Designing a nanobody against a UrcA family protein

The starting design is a nanobody of 124 residues with no confidently predicted way of sitting on its target, a UrcA family protein from Rhizobiales bacterium UBA3134. The target sequence may represent just one domain.

Target: MLVMCLPSVALADREKADMCAVSLQADAKRIYEEVVPSVAASTNIKRIARRQAKLLARAGKIDSANAVASTLQARTCLRLARPGR

Starting design: QVQLQESGGGLVQTGGSLRLSCKASGRTFSIIMMAWSRQAPGKQREFVASINFVLGSTYYSGSVKGRFTVSRDNAKETVYLQMNDLKPEDSAVYYCAALRLLSPDPDGDVEFYWGRGTQVTVSS

A model of the two together, with the target as the first chain:
Amino acid sequence: MLVMCLPSVALADREKADMCAVSLQADAKRIYEEVVPSVAASTNIKRIARRQAKLLARAGKIDSANAVASTLQARTCLRLARPGR
Amino acid sequence: QVQLQESGGGLVQTGGSLRLSCKASGRTFSIIMMAWSRQAPGKQREFVASINFVLGSTYYSGSVKGRFTVSRDNAKETVYLQMNDLKPEDSAVYYCAALRLLSPDPDGDVEFYWGRGTQVTVSS
Repeated sequence: MLVMCLPSVALADREKADMCAVSLQADAKRIYEEVVPSVAASTNIKRIARRQAKLLARAGKIDSANAVASTLQARTCLRLARPGR
Repeated sequence: QVQLQESGGGLVQTGGSLRLSCKASGRTFSIIMMAWSRQAPGKQREFVASINFVLGSTYYSGSVKGRFTVSRDNAKETVYLQMNDLKPEDSAVYYCAALRLLSPDPDGDVEFYWGRGTQVTVSS
């Protein structure tokens, strides 16, 4: 019987990124959490992270004054979830 | 590359203490974070603690918060895990990890390194 667990490869790729993200400041961690599910399907992590940070700031879920810095911090960890690299 | 060597594991009774060390060698100048994880038999590896080299901040899993302390030696590429009030549930192989930036490029690659692990066994 095939159990539809998350693929082992996706979990292994994700483990390093999640470990990096533990030490992010709160706003950066929120951006990371919004973006990381989409990293495998995306060719442009920079654009998606910036877009999600903008949406979170508009919703009041992150501080708009820190959004650029928080996005850069989140991207450092998001790189580790990139497929094939 | 980067090599990580853990030490300080052993056998200790419940309520006891151990101090783990992890020495990084090789291309250590671009390390931005070091961390501790652990893996018990039959379980997935789990995060324990980390220290951010850029910000100086530390983070702990809920299961060890208040009992474990991660720290960095000022003069060495060495991090420590002070483990107090140890419980049988803390028994595991403890792994050191490091995250290294490969370039200053904002979209550049990163590398993640694991140590070989050190066994901690807490007896009742």

Every structure and outcome here is computed, and no affinity has been measured. Residues are numbered sequentially along each chain, not by an antibody scheme. Each step mutates the nanobody and is compared with the working design, the best so far.

1. What is the predicted verdict on alanine in place of Leu101, aspartate in place of Ser103 and tyrosine in place of Glu111? Neutral. These CDR3 mutations trim a hydrophobic side chain and move a negative charge, but the nanobody still has no reliable placement, so there are no contacts to compare. The starting design stays.

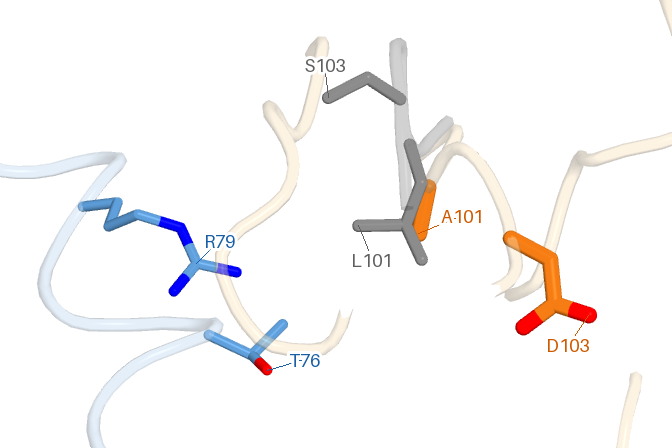
Ala101 and Asp103 near the target's Thr76 and Arg79, with old side chains gray, new ones orange and target residues blue. These views use one predicted model apiece and draw its polar contacts as dashes; the text goes by what most predictions agree on, which may be fewer bonds.

2. With threonine in place of Ser57, tyrosine in place of Leu99 and leucine in place of Phe112, would the nanobody be expected to lose grip? Yes, its grip would loosen. Neither version docks convincingly, so contacts cannot tell us whether the CDR2 mutation or those in CDR3 are responsible. All are dropped.

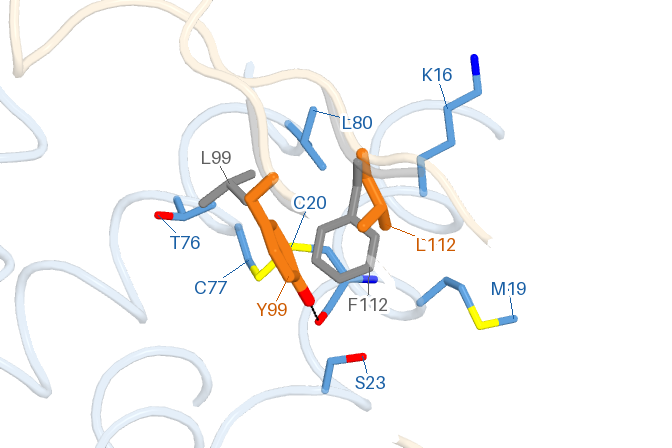
Tyr99 and Leu112 with target residues including Met19, Cys20 and Leu80.

3. Does proline in place of Val110 cost predicted affinity? No, it is about the same. Proline restricts the backbone and could stiffen CDR3, but the placement remains uncertain and the mutation is set aside.

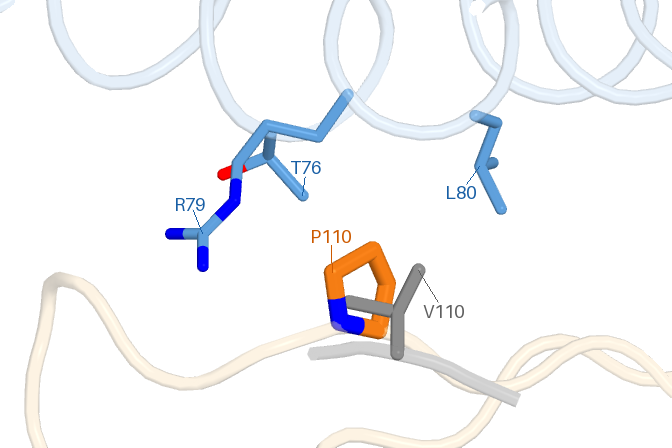
Proline in place of Val110, near the target's Thr76, Arg79 and Leu80.

4. Does the variant with valine in place of Leu99 outperform the working design in predicted binding? Yes, it does. A credible pose appears, with Val99 of CDR3 resting against Thr76 in a target helix. The shorter, branched side chain may let the helix approach more closely while still offering a hydrophobic surface. This becomes the working design.

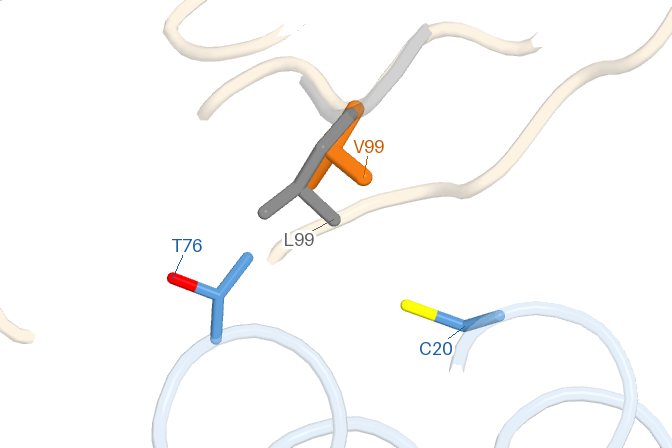
Valine in place of Leu99, with the target's Cys20 and Thr76.

5. Is affinity predicted to fall or rise with asparagine in place of Leu102, threonine in place of Gly108 and serine in place of Val110? It rises. In CDR3, Leu102 only grazed the target's Arg85, and Asn102 has no lasting contact. Thr108 keeps the backbone hydrogen bond to the target's Arg79. Val110 lay against the target's Arg79 and Leu80 and bonded through its backbone to Arg85; Ser110 keeps the Leu80 contact and hydrogen-bonds to the backbone of Thr76.

The pose also shifts, bringing the nanobody's Phe47, Tyr59 and Ala97 against the target's Val22, Ser23 and Met19, respectively, while Ala35 and Arg45 lose contacts with that stretch. No single mutation can take the credit, and all three are carried forward.

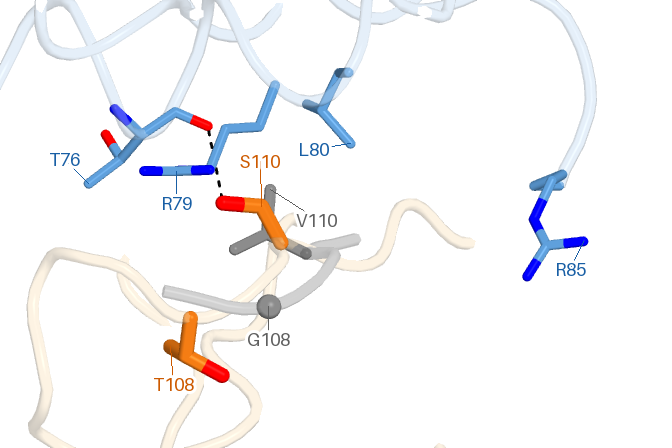
Ser110 and Thr108 with the target's Thr76, Arg79, Leu80 and Arg85.

6. Will the target be bound less tightly in the model with leucine in place of Phe112? Yes, far less tightly. Phe112 of CDR3 lay against the target's Lys16, Met19 and Leu80, spanning two helical stretches, and with leucine no dependable pose remains. Leucine is hydrophobic too, so the ring's size and flat shape probably matter. Phenylalanine stays.

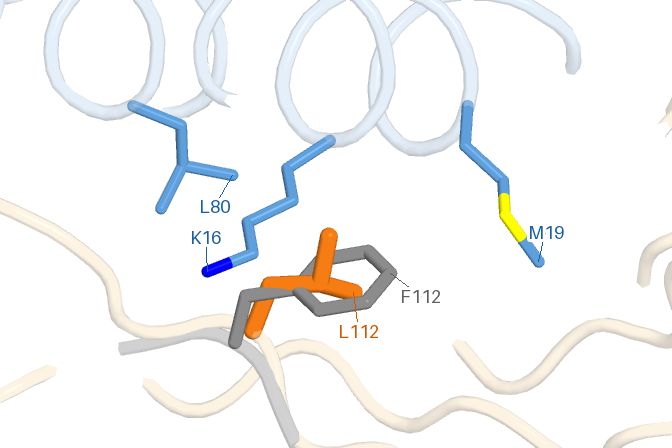
Leucine in place of Phe112, with the target's Lys16, Met19 and Leu80.

7. What is the computed verdict on proline in place of Ser110? Beneficial. Serine's hydrogen bond goes, but proline nestles against the target's Thr76, Arg79 and Leu80 and makes a backbone hydrogen bond to Arg85. Elsewhere, the nanobody's Leu55 reaches the target's Leu24, while Ala97, Leu101 and Thr108 lose contacts. A rigid, nonpolar ring seems to suit this helix face. Proline made no difference in step 3, perhaps because that design had no settled pose to reinforce. This time it is kept.

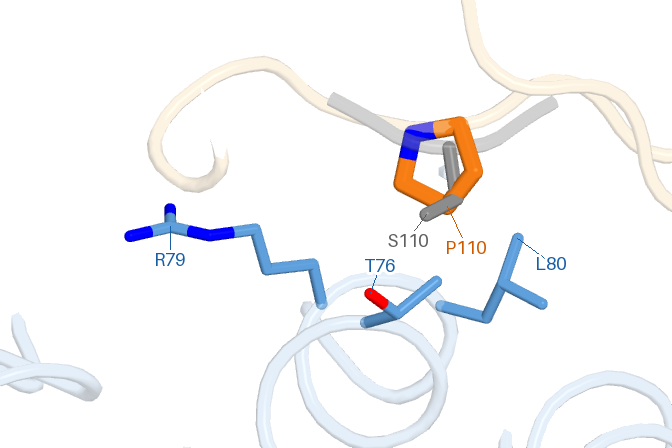
Proline in place of Ser110, with the target's Thr76, Arg79 and Leu80.

8. With tyrosine in place of Ser50 and alanine in place of Val99, would the modelled grip loosen? Yes, greatly, and the nanobody no longer docks convincingly. Ser50 of CDR2 only brushed the target's Val22 and Ser23, while Val99 sat against its Cys20 and Leu80. Tyrosine may crowd the first spot, or alanine may leave a gap at the second. Neither is kept.

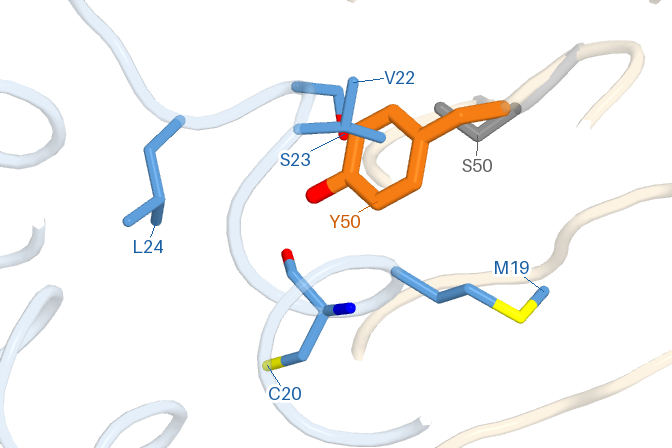
Tyrosine in place of Ser50, with the target's Met19, Cys20, Val22, Ser23 and Leu24.

9. Does the variant with histidine in place of Asn52 lose predicted affinity? No, affinity is preserved. In CDR2, asparagine skimmed the target's Ser23, and histidine skims Ser23 and Leu24, so neither is much engaged. The nanobody's Asp107 and Pro110 lose their respective salt bridge and packing with the target's Arg79, at no evident cost. The working design is unchanged.

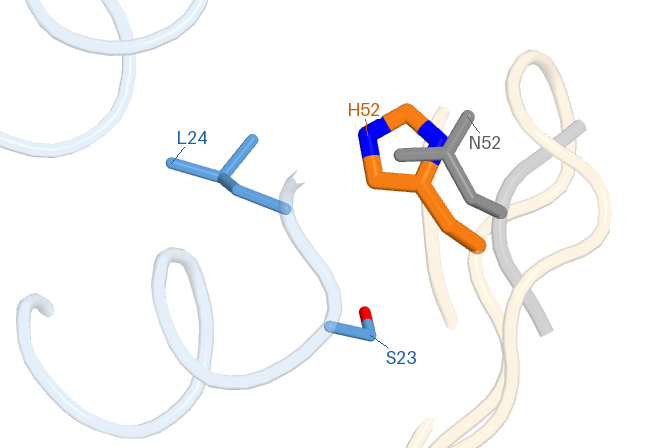
Histidine in place of Asn52, with the target's Ser23 and Leu24.

10. Do glycine in place of Ser50, alanine in place of Leu55 and leucine in place of Asp107 improve on the working design's predicted binding? No, the variant falls far short and has no trustworthy pose. Leu55 of CDR2 covered the target's loop residues Leu24 and Gln25, and Asp107 of CDR3 formed salt bridges with its Lys46, Arg75 and Arg79. Losing a negative charge beside that positive cluster is a plausible cause, though the shortened Leu55 or a more flexible position 50 could contribute. All are discarded.

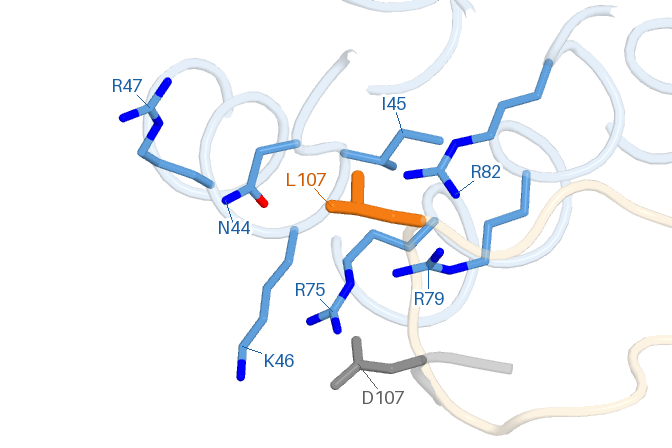
Leucine in place of Asp107, with target residues including Lys46, Arg75 and Arg79.

11. Is affinity expected to be lost or gained with leucine in place of Val99 and aspartate in place of Glu111? It is lost. Leu99 still meets the target's Cys20 but no longer Leu80, and Asp111 gives up glutamate's faint contact with Arg85. The nanobody's Met33, Leu55 and Ser57 also lose contacts along the target's Cys20 to Leu24. Together with step 4, this suggests that leucine fits position 99 less well, although Asp111 may share the blame. The working design stands.

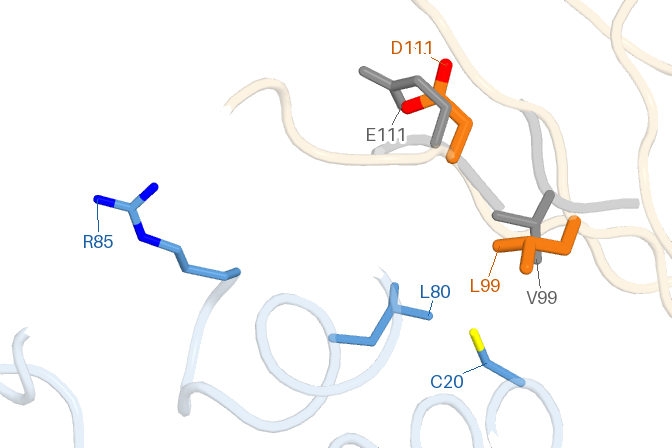
Leu99 and Asp111 with the target's Cys20, Leu80 and Arg85.

12. Will predicted binding be less tight with glycine in place of Thr108 and arginine in place of Asp109? No, it will be tighter. Thr108 hardly reached the target's Arg79, and the restored glycine regains a backbone hydrogen bond to it. Yet Asp109 had a salt bridge to Arg79 and lay against Arg85, whereas Arg109 puts like charges close together at Arg79. The nanobody's Leu55 also slips off the target's Leu24. Glycine's flexibility may outweigh these costs, but the contacts do not fully explain the gain. Both mutations are carried forward.

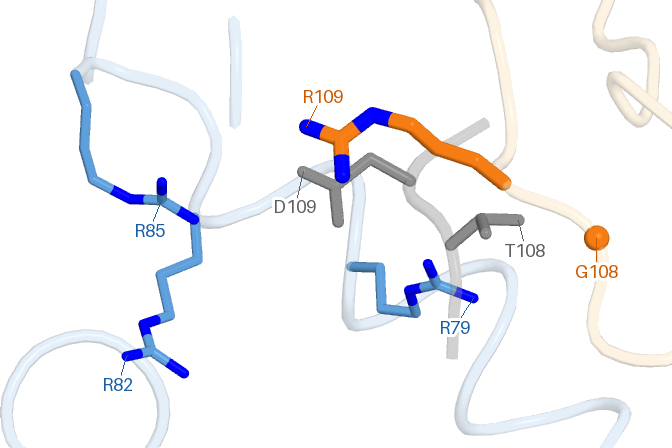
Arg109 and Gly108 with the target's Arg79, Arg82 and Arg85.

13. What is the modelled verdict on glycine in place of Ser30? Strongly detrimental. Neither residue at this CDR1 position has a steady hold on the target. The contacts change in CDR3, where Gly108 and Pro110 lose the target's Arg79, and Arg109 turns to its Asp13, its Leu80 and the backbone of Arg79. A looser CDR1 might act indirectly, but the contacts leave the size of the loss unexplained. Serine stays.

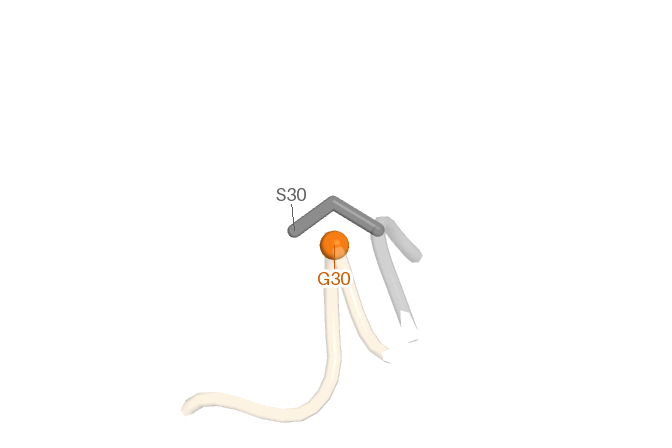
Glycine in place of Ser30, with no target residue near enough to draw.

14. With tyrosine in place of Phe112, would the nanobody's predicted grip loosen? Yes, sharply. The ring lay against the target's Lys16, Met19 and Leu80, and merely adding a hydroxyl leaves no reliable pose. The site probably lacks room or a hydrogen-bonding partner for that group. The mutation is rejected.

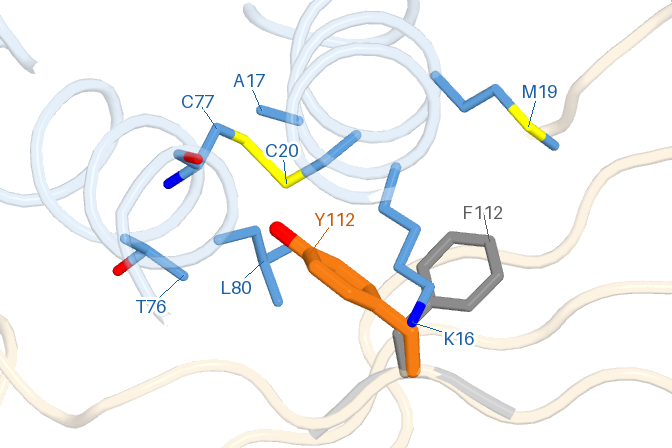
Tyrosine in place of Phe112, with target residues including Lys16, Met19 and Leu80.

15. Is predicted affinity lost with leucine in place of Met33, valine in place of Ser50 and glutamate in place of Phe112? Yes, by a wide margin, and the placement becomes uncertain. Met33 of CDR1 rested on the target's Cys20, and Ser50 lay just within reach of Val22 and Ser23. Glutamate at 112 could in principle pair with the target's Lys16, but it brings a charge to hydrophobic Met19 and Leu80. That is a likely cause, though it is not tested alone. None is kept.

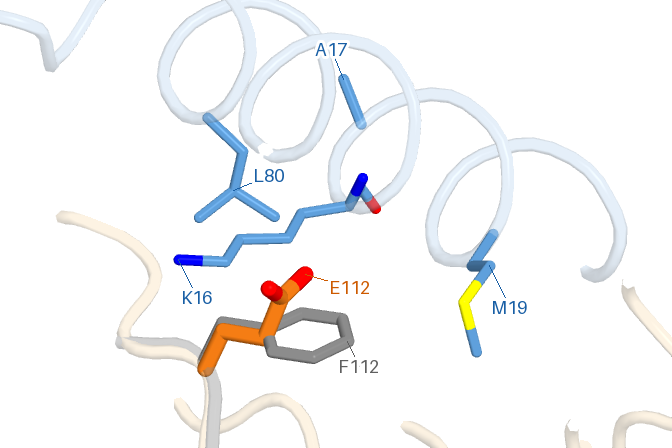
Glutamate in place of Phe112, with the target's Lys16, Ala17, Met19 and Leu80.

16. Does the variant with glycine in place of Ser30 and leucine in place of Phe112 outperform the working design in the model? No, it does far worse and finds no convincing pose. Ser30 had no stable contact, while Phe112 bridged the target's Lys16, Met19 and Leu80. Each mutation was harmful alone, and nothing suggests that one compensates for the other. Both are dropped.

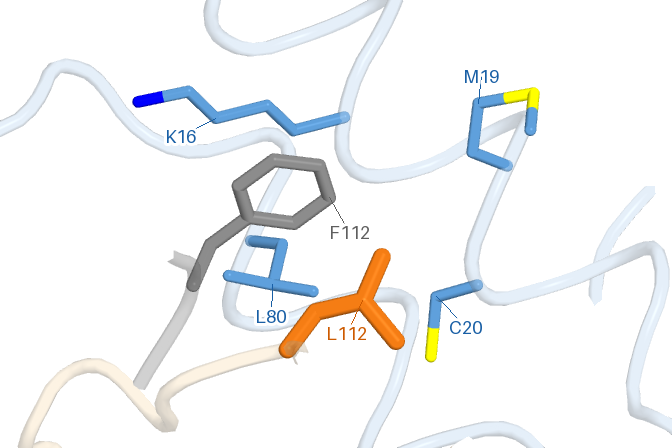
Leucine in place of Phe112, with the target's Lys16, Met19, Cys20 and Leu80.

17. Does leucine in place of Phe112, on its own, lower or raise the working design's computed affinity? It lowers it greatly. As in step 6, the ring's contacts with the target's Lys16, Met19 and Leu80 give way to an uncertain placement. The mutations adopted since then do not appear to make the ring dispensable, and it stays.

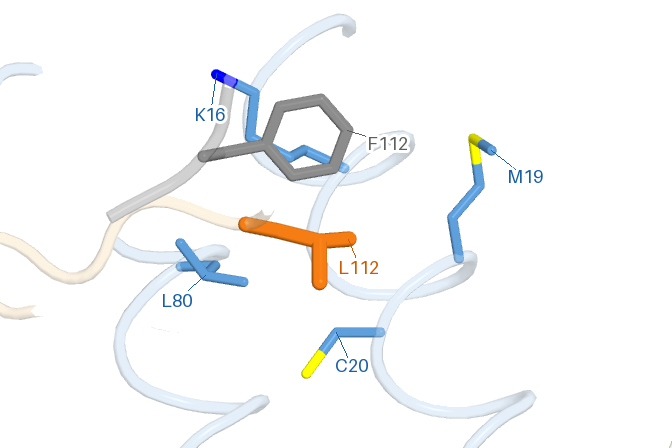
Leu112 beside the target's Lys16, Met19, Cys20 and Leu80.

The best design overall is that of step 12. It has valine in place of Leu99, asparagine in place of Leu102, arginine in place of Asp109 and proline in place of Val110. It is predicted to bind far better than the starting design, although its modelled interface is only moderately certain.

Final design: QVQLQESGGGLVQTGGSLRLSCKASGRTFSIIMMAWSRQAPGKQREFVASINFVLGSTYYSGSVKGRFTVSRDNAKETVYLQMNDLKPEDSAVYYCAAVRLNSPDPDGRPEFYWGRGTQVTVSS

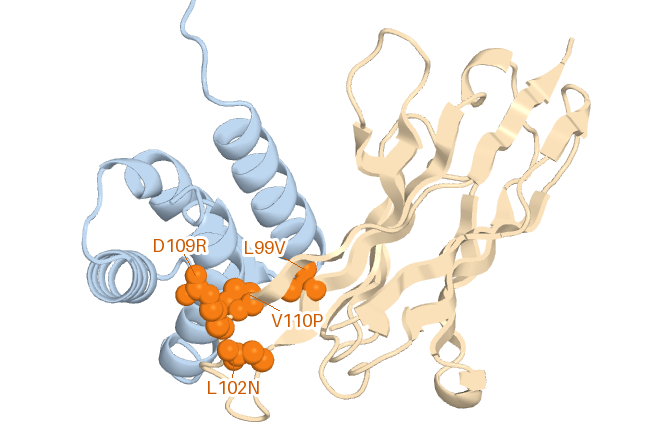
The final complex, with the target pale blue, the nanobody pale orange and side chains that differ from the start as orange spheres.

The predictions favor a binder that covers the target's helical stretches from Glu15 to Ser23 and from Arg75 to Leu80. CDR3 supplies the best-supported features: phenylalanine at 112 against the target's Lys16, Met19 and Leu80, compact valine at 99 against Leu80, and proline at 110 against Thr76, Arg79 and Leu80. Aspartate at 107 pairs with the target's Arg75 and Arg79, and glycine at 108 offers Arg79 a backbone hydrogen bond, though neither is tested alone. Arg109 is no evidence that this positive patch welcomes more positive charge.

Around that core, the nanobody's Met33, Phe47, Leu55, Tyr59 and Trp114 lay hydrophobic or aromatic side chains along the target from Glu15 to Gln25. Its Arg45 forms a salt bridge with the target's Glu15, and its Asn52 and Tyr59 hydrogen-bond to the target's backbone.

The predictions argue against leucine or tyrosine at 112, glycine at 30 and leucine at 99. Glutamate at 112, alanine or tyrosine at 99, and replacements for Met33, Ser50, Leu55 or Asp107 fare poorly only in combinations, so those warnings are less certain.